Scientist: The target is a plasmid stabilization protein from Alphaproteobacteria: MNLIYLADAVADIEAIGDYIAQDDPEQARRFLTSLRQFIESIADNPQRFRERVEWGRSVRAANFRKYLIIFEHDDEAVYVLRVASGRRNIVALLSDGPH

The starting binder is a nanobody, numbered sequentially along its chain: EVQLVESGGGVVQPGGSLRLSCAASGFTISKYVMYWYRQAAGIERELIASINSRGSAKYVDSVKGRFTISRDNSENTMYLQMNSLRAEDTGLYYCAAFNLSVPEPRVYWGQGTLVTVSS

The predicted pose of the binder on its target:
Amino acid sequence: MNLIYLADAVADIEAIGDYIAQDDPEQARRFLTSLRQFIESIADNPQRFRERVEWGRSVRAANFRKYLIIFEHDDEAVYVLRVASGRRNIVALLSDGPH
Amino acid sequence: EVQLVESGGGVVQPGGSLRLSCAASGFTISKYVMYWYRQAAGIERELIASINSRGSAKYVDSVKGRFTISRDNSENTMYLQMNSLRAEDTGLYYCAAFNLSVPEPRVYWGQGTLVTVSS
């Protein structure tokens, strides 16, 4: 299944990596490698993650360490919408709209 | 070719000030996390300050309140203002740069500038 990162998700990932890299650039590199591999595993079987209808949209979420990867999928692709830290106003994040 | 060139090191008395510069060429620092490390003789290089691409700075406790890291993206240069210098601040000061937005991110290093704090 194809894997597509929306602009907000790219910005989220860059901000997280930028924050980690202030302390340790090698830790940031390892984090991003692990995160990419995890997101690729979502695309292998996205249906294993339940729909989060309580958030007012048909999206799914996967936990990676203290982060939440918010995505949706159709028959062609997985669309990564956001990558948020575990403290959240997830409804607010989704209400601003993806890019 | 990617280069980082430090300047501004020298000999200064305790309590004095120095301003170090790190000029980058071969890339634009705007998306980079920038760092200052120092290395005293016989000791491993230690991170002392960093500034992210958004201008947020972090410091180790031993330099907080005395050193200020800053960046000027228009001059493609990072700075370290060092005030109230102490003998333990003596060492070789390196700048470094790291970019997460490339497929194979790596750390770029300068060659260092020597700071000597002595009476």

Where do they meet?

Colleague: On a helical face of the target. Nanobody loop CDR2 hydrogen-bonds to target Asp18 and Gln22, CDR1 and CDR3 cover target Ala21 and Pro25, and CDR3 also reaches target Glu14 and Arg29. All structures and changes in binding here are computed predictions, with nothing measured.

Scientist: Each round alters the best binder so far, our baseline. What about arginine in place of Tyr35 and isoleucine in place of Val107?

Colleague: Tyr35 in CDR1 hydrogen-bonds to the backbone of target Ala21 and, like Val107 in CDR3, rests against target Pro25. The pair is predicted to be harmful, so the baseline stays. No reliable pose emerges. A charge may suit this nonpolar patch poorly, but either substitution could be responsible.

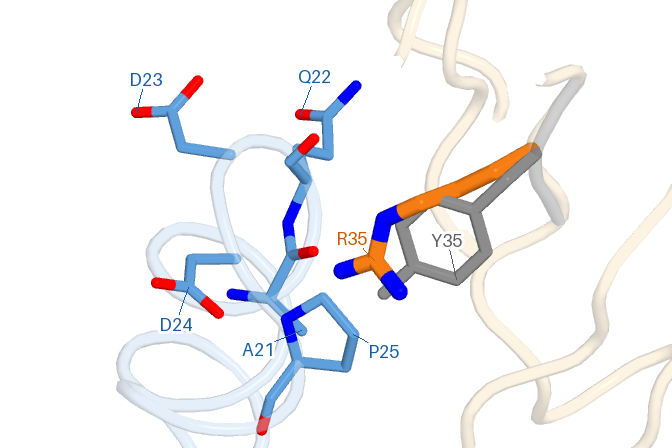
Arginine (orange) in place of Tyr35 (gray), overlaid on the earlier pose beside target Ala21 to Pro25 (blue). Throughout, dashed lines are the polar contacts of just the one model drawn; the text goes by what most predictions agree on, which may be fewer bonds.

Scientist: And prolines in place of Leu100 and Val102, in CDR3?

Colleague: Leu100 lies against target Gly17 and Asp18, while Val102 has no lasting contact. This is predicted to be helpful and becomes the baseline. Pro100 meets target Glu14 and Gly17, and Pro102 reaches target Tyr5, Val10 and Ile13, though binder Ser53 loses its hydrogen bonds to target Asp18. Proline restricts the backbone, so the pair may hold the loop against the helix.

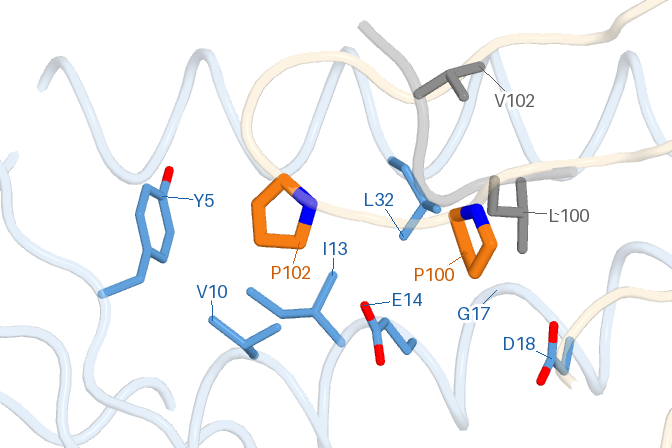
Prolines in place of Leu100 and Val102, with target Tyr5, Val10, Ile13, Glu14 and Gly17.

Scientist: How about asparagine in place of Tyr35 and aspartate in place of Phe98?

Colleague: Both rings cover target Ala21 and Pro25, and Phe98 in CDR3 also touches target Gly17, Ala28, Arg29 and Leu32. The round is predicted to be very harmful and is dropped. Its placement is uncertain, but small polar groups probably cover this largely nonpolar surface badly.

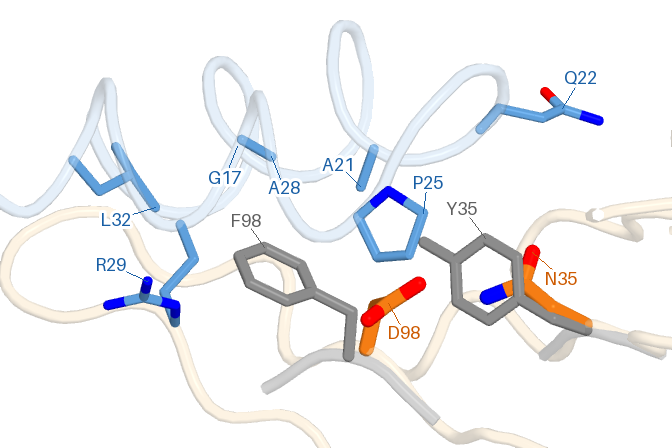
Aspartate in place of Phe98 and asparagine in place of Tyr35, overlaid on the earlier pose near target Ala21, Pro25 and Ala28.

Scientist: What of glycine in place of Ser101 and arginine in place of Pro105?

Colleague: In CDR3, Ser101 hydrogen-bonds to target Glu14, and Pro105 sits against target Arg29 and Leu32. These substitutions are predicted to be strongly harmful, and neither is kept. Without a dependable pose, I can only suggest a floppier loop or repulsion from target Arg29.

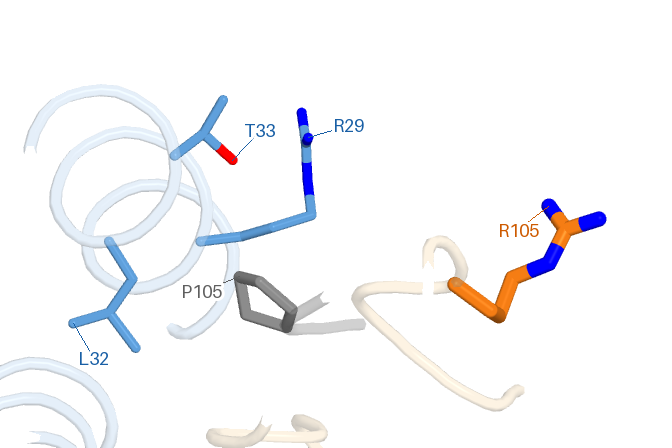
Arginine in place of Pro105, overlaid on the earlier pose beside target Arg29, Leu32 and Thr33.

Scientist: Take serine in place of Asn52, asparagine in place of Phe98 and glutamine in place of Pro103.

Colleague: Asn52 in CDR2 hydrogen-bonds to target Gln22, Phe98 covers the nonpolar patch, and Pro103's backbone bonds to target Arg36. The combination is predicted to be very harmful, leaving the baseline unchanged. No convincing complex results. Losing the phenyl ring is a plausible cause, though it isn't isolated.

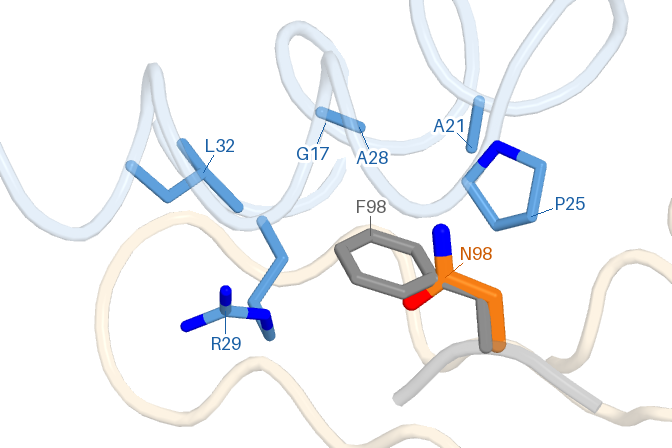
Asparagine in place of Phe98, overlaid on the earlier pose among target Ala21, Pro25, Ala28 and Leu32.

Scientist: And valine in place of Ser101, alone?

Colleague: That removes the hydroxyl that bonds to target Glu14. It is predicted to be harmful, so serine stays. The new contacts are unclear, but a branched, nonpolar side chain may fit poorly beside that carboxylate.

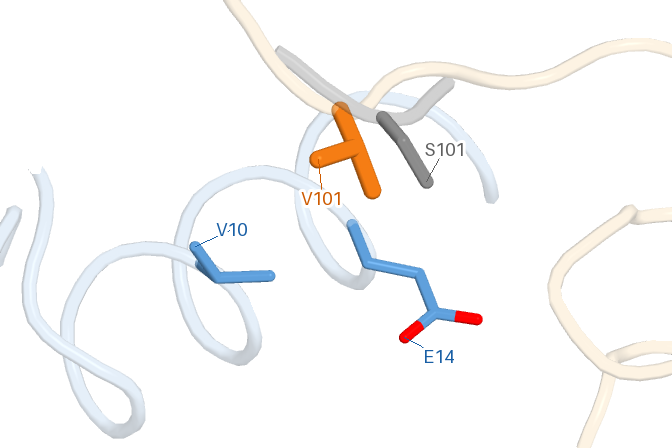
Valine in place of Ser101, with target Val10 and Glu14.

Scientist: What about threonines in place of Ala57 and Val107?

Colleague: Ala57 in CDR2 only grazes target Gln22, and Val107 leans on target Pro25. The pair is predicted to be helpful and carries forward. Each threonine just brushes the same neighbor, while binder Ser101 gains packing against target Glu14 and binder Phe98 leaves target Gly17. These contacts don't explain the gain.

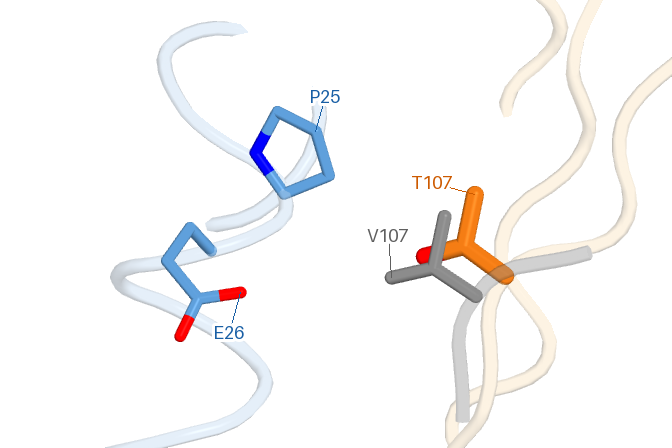
Threonine in place of Val107, near target Pro25 and Glu26.

Scientist: Suppose we have proline in place of Tyr35 and glycine in place of Ser50.

Colleague: Both hydrogen-bond to the target's backbone, Tyr35 at Ala21 and CDR2's Ser50 at Gln22. The change is predicted to be harmless, but with no gain it isn't adopted. Pro35 still touches target Pro25, now joined by binder framework residue Leu47, and Gly50 makes no stable contact. Those hydrogen bonds appear dispensable here.

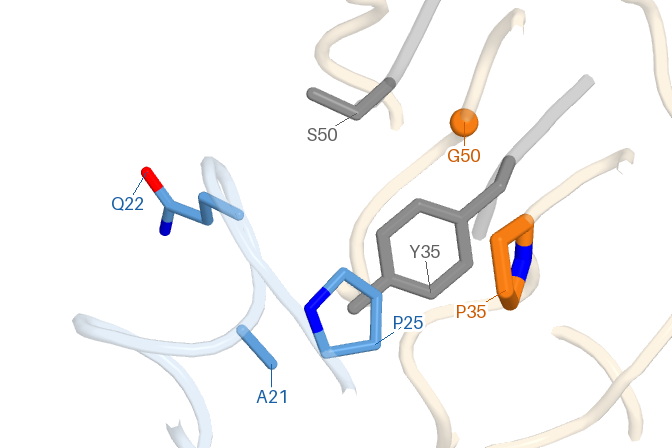
Proline in place of Tyr35 and glycine in place of Ser50, with target Ala21, Gln22 and Pro25.

Scientist: And tryptophan in place of Tyr32, threonine in place of Ser50 and glutamate in place of Asn52?

Colleague: Tyr32 in CDR1 skims target Asp18, and the other two hydrogen-bond to target Gln22. This round is predicted to be severely harmful and is discarded. The pose is unresolved. Added bulk might crowd the site, or glutamate might repel target Asp18.

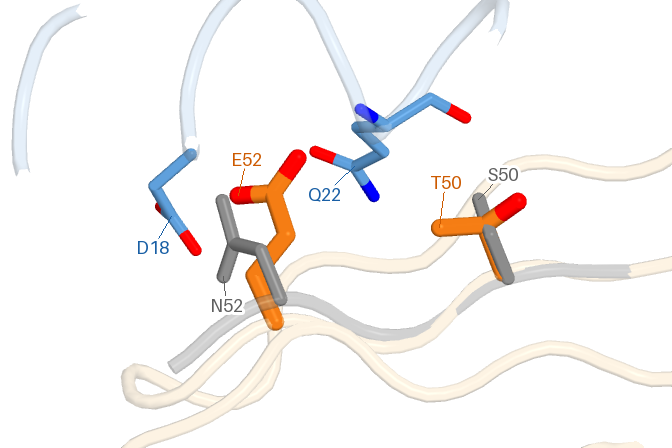
Glutamate in place of Asn52 and threonine in place of Ser50, overlaid on the earlier pose by target Asp18 and Gln22.

Scientist: How do phenylalanine in place of Tyr32 and isoleucine in place of Thr57 fare?

Colleague: The old residues make only glancing contact with target Asp18 and Gln22, respectively. The effect is predicted to be neutral, and the baseline stands. Phe32 has no persistent partner and Ile57 remains marginal, so both positions probably contribute little directly.

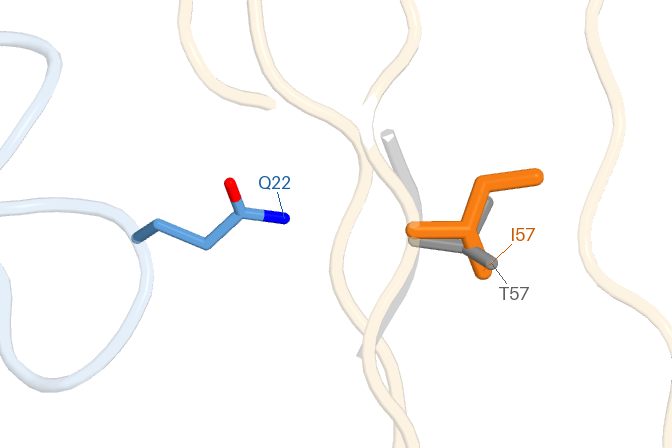
Isoleucine in place of Thr57, near target Gln22.

Scientist: What about lysine in place of Ser53 and alanine in place of Pro102?

Colleague: Ser53 in CDR2 now hardly reaches target Asp18, while Pro102 lies against target Val10 and Ile13. Together they are predicted to be harmless, without displacing the baseline. Lys53 forms a salt bridge with target Asp18, but Ala102 loses contact and binder Asn52 loses its hydrogen bond to target Gln22. Gains and losses may cancel.

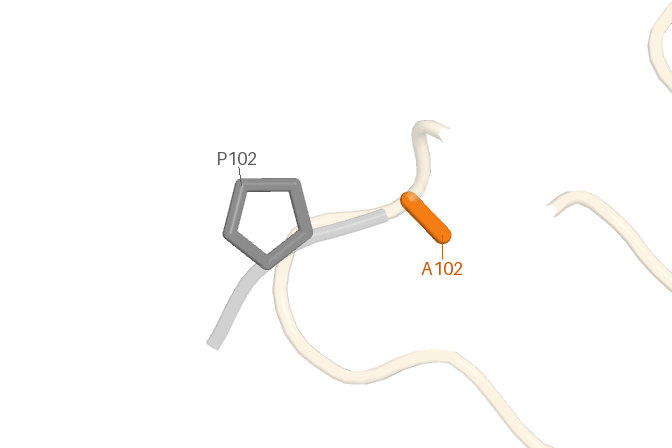
Alanine in place of Pro102, with the old binder overlaid on the new pose and no target residue close enough to draw.

Scientist: Consider histidine in place of Lys58 and leucine in place of Ser101.

Colleague: Lys58 in CDR2 lies along target Gln22 and forms a salt bridge with target Asp23, and Ser101 bonds to target Glu14. The pair is predicted to be very harmful and is set aside. There is no trustworthy pose, but mostly uncharged histidine would likely weaken the bridge, and leucine puts nonpolar bulk beside an acid.

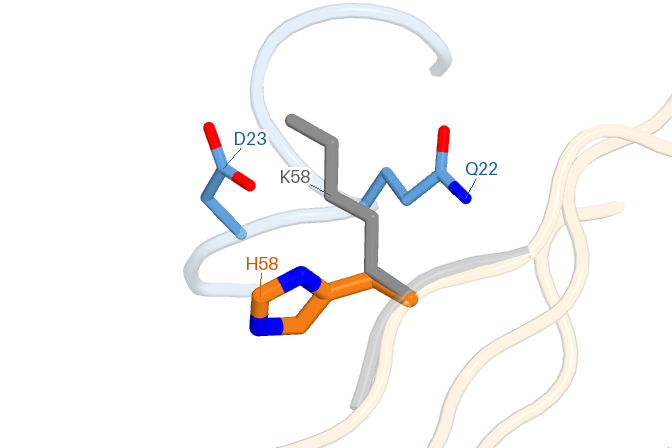
Histidine in place of Lys58, overlaid on the earlier pose beside target Gln22 and Asp23.

Scientist: And glutamine in place of Ser50, by itself?

Colleague: Ser50 hydrogen-bonds to the backbone of target Gln22. This single substitution is predicted to be strongly harmful, so serine remains. The binder finds no clear placement. Since glycine was tolerated in an earlier pair, limited room seems a likelier cause than a lost bond.

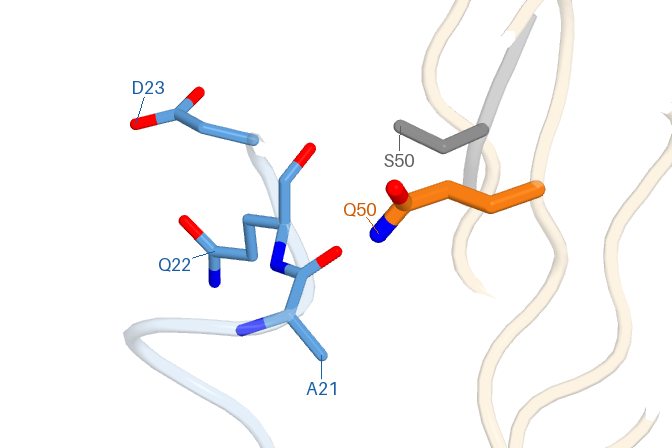
Glutamine in place of Ser50, with target Ala21, Gln22 and Asp23.

Scientist: What of leucine in place of Tyr35, lysine in place of Pro100 and phenylalanine in place of Pro103?

Colleague: Tyr35 contacts target Ala21 and Pro25, Pro100 meets target Glu14 and Gly17, and Pro103's backbone bonds to target Arg36. The round is predicted to be very helpful, and all three enter the baseline. Leu35 retains target Pro25, Lys100 adds a salt bridge to target Asp18, and Phe103 keeps the backbone bond while reaching target Tyr5. Binder Ser101 lets go of target Glu14, so that bond seems optional. The new aromatic packing may help, but no substitution can be credited alone.

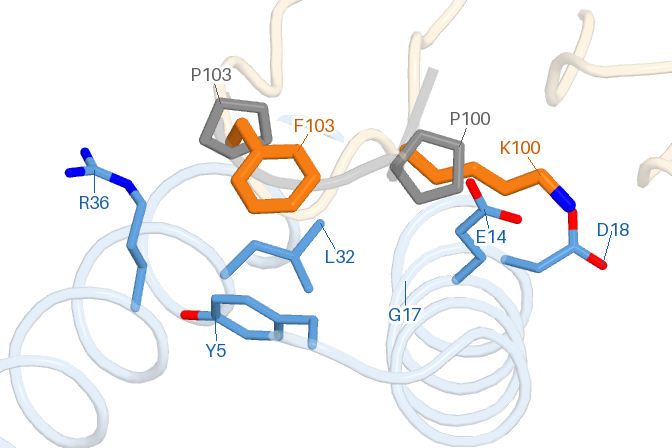
Lysine in place of Pro100 and phenylalanine in place of Pro103, with target Tyr5, Glu14, Asp18 and Arg36.

Scientist: And proline in place of Lys100?

Colleague: Lys100 runs along target Glu14, Gly17 and Asp18, pairing with the last one's charge. The reversal is predicted to be helpful and sets the new baseline. Pro100 touches the same residues. Binder Lys100 and Arg54 no longer bridge to target Asp18, but binder Lys31 gains a bridge to target Glu14, and binder Phe103 reaches target Val10. Loop shape may matter more than charge here, and the previous gain probably came from the other substitutions.

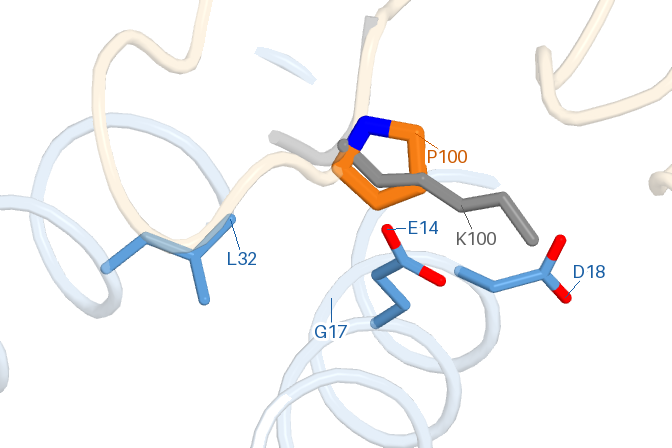
Proline in place of Lys100, with target Glu14, Gly17 and Asp18.

Scientist: How about arginine in place of Ser56 and aspartate in place of Glu104?

Colleague: Ser56 in CDR2 bonds through its backbone to target Gln22, and Glu104 in CDR3 has no regular partner. Both together are predicted to be neutral and aren't carried forward. Arg56 keeps the bond, which presumably needs no particular side chain, and Asp104 stays unengaged.

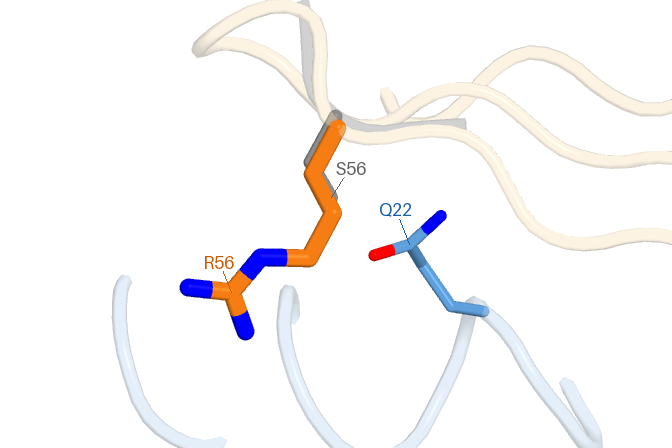
Arginine in place of Ser56, beside target Gln22.

Scientist: Take aspartate in place of Ser50, isoleucine in place of Asn52 and aspartate in place of Glu104.

Colleague: Ser50 hydrogen-bonds to target Gln22, Asn52 to target Asp18 and Gln22, and Glu104 remains free. This is predicted to be very harmful, so the baseline holds. Asp50 still bonds to target Gln22 but loses its backbone, Ile52 packs without hydrogen bonding, and binder Lys31 loses its bridge. Unsatisfied polar groups and an acid near target Asp23 could both cost.

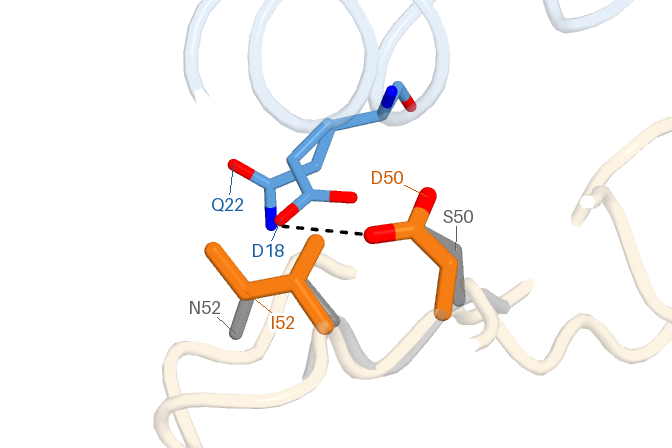
Isoleucine in place of Asn52 and aspartate in place of Ser50, with target Asp18 and Gln22.

Scientist: What about leucine in place of Val33 and arginine in place of Thr57?

Colleague: Val33 in CDR1 nestles against target Asp18, Ala21 and Gln22, and Thr57 grazes that glutamine. The pair is predicted to be harmful and is dropped. Leu33 loses target Asp18 and Arg57 finds no partner. Binder Arg54 regains its bridge, but binder Lys31 loses its own, and binder Ser50 loses its bond to the target backbone. The longer leucine may nudge the interface apart.

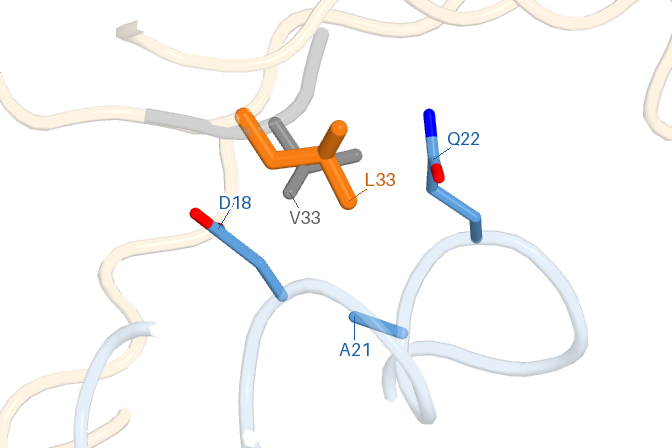
Leucine in place of Val33, with target Asp18, Ala21 and Gln22.

Scientist: And phenylalanine in place of Val33?

Colleague: That puts a ring where valine meets target Asp18, Ala21 and Gln22. It is predicted to be severely harmful, and valine stays. No credible pose appears, but the result suggests a space too tight for larger side chains.

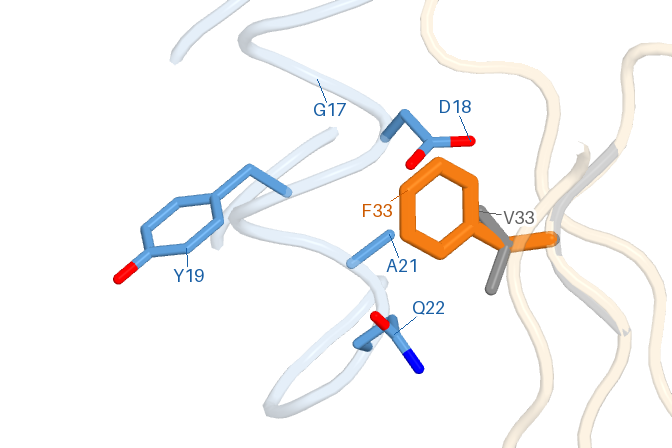
Phenylalanine in place of Val33, overlaid on the earlier pose near target Asp18, Ala21 and Gln22.

Scientist: Which design comes out best overall?

Colleague: The baseline carrying Leu35, Thr57, Pro100, Pro102, Phe103 and Thr107. Its interface is confidently modelled, and it is predicted to bind far better than the start: EVQLVESGGGVVQPGGSLRLSCAASGFTISKYVMLWYRQAAGIERELIASINSRGSTKYVDSVKGRFTISRDNSENTMYLQMNSLRAEDTGLYYCAAFNPSPFEPRTYWGQGTLVTVSS

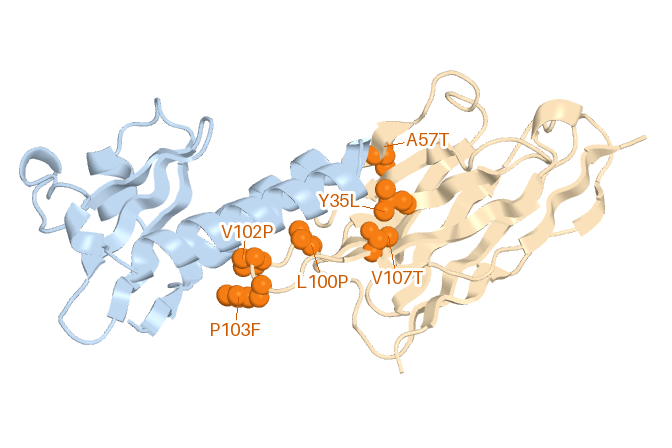
The whole final complex, with the target pale blue, the binder pale orange and side chains that differ from the start as orange spheres.

Scientist: So what does this target want from a binder?

Colleague: The predictions favor a CDR3 rich in rings: Phe98 over target Ala21, Pro25, Ala28 and Leu32, Pro100 against target Gly17, Pro102 and Phe103 across target Tyr5, Val10 and Ile13, and Pro105 by target Arg29. Around target Asp18 and Gln22, they favor compact Val33, small Ser50, and hydrogen-bonding Asn52 and Ser53. Binder Lys31 and Lys58 complement target Glu14 and Asp23, and a nonpolar residue such as Leu35 suits target Pro25.

Single substitutions argue most clearly against bulk at binder positions 33 and 50, and against valine in place of Ser101. Combined ones suggest, less certainly, avoiding polar replacements for Phe98, acids at binder positions 50 and 52, and the loss of Lys58 or Pro105.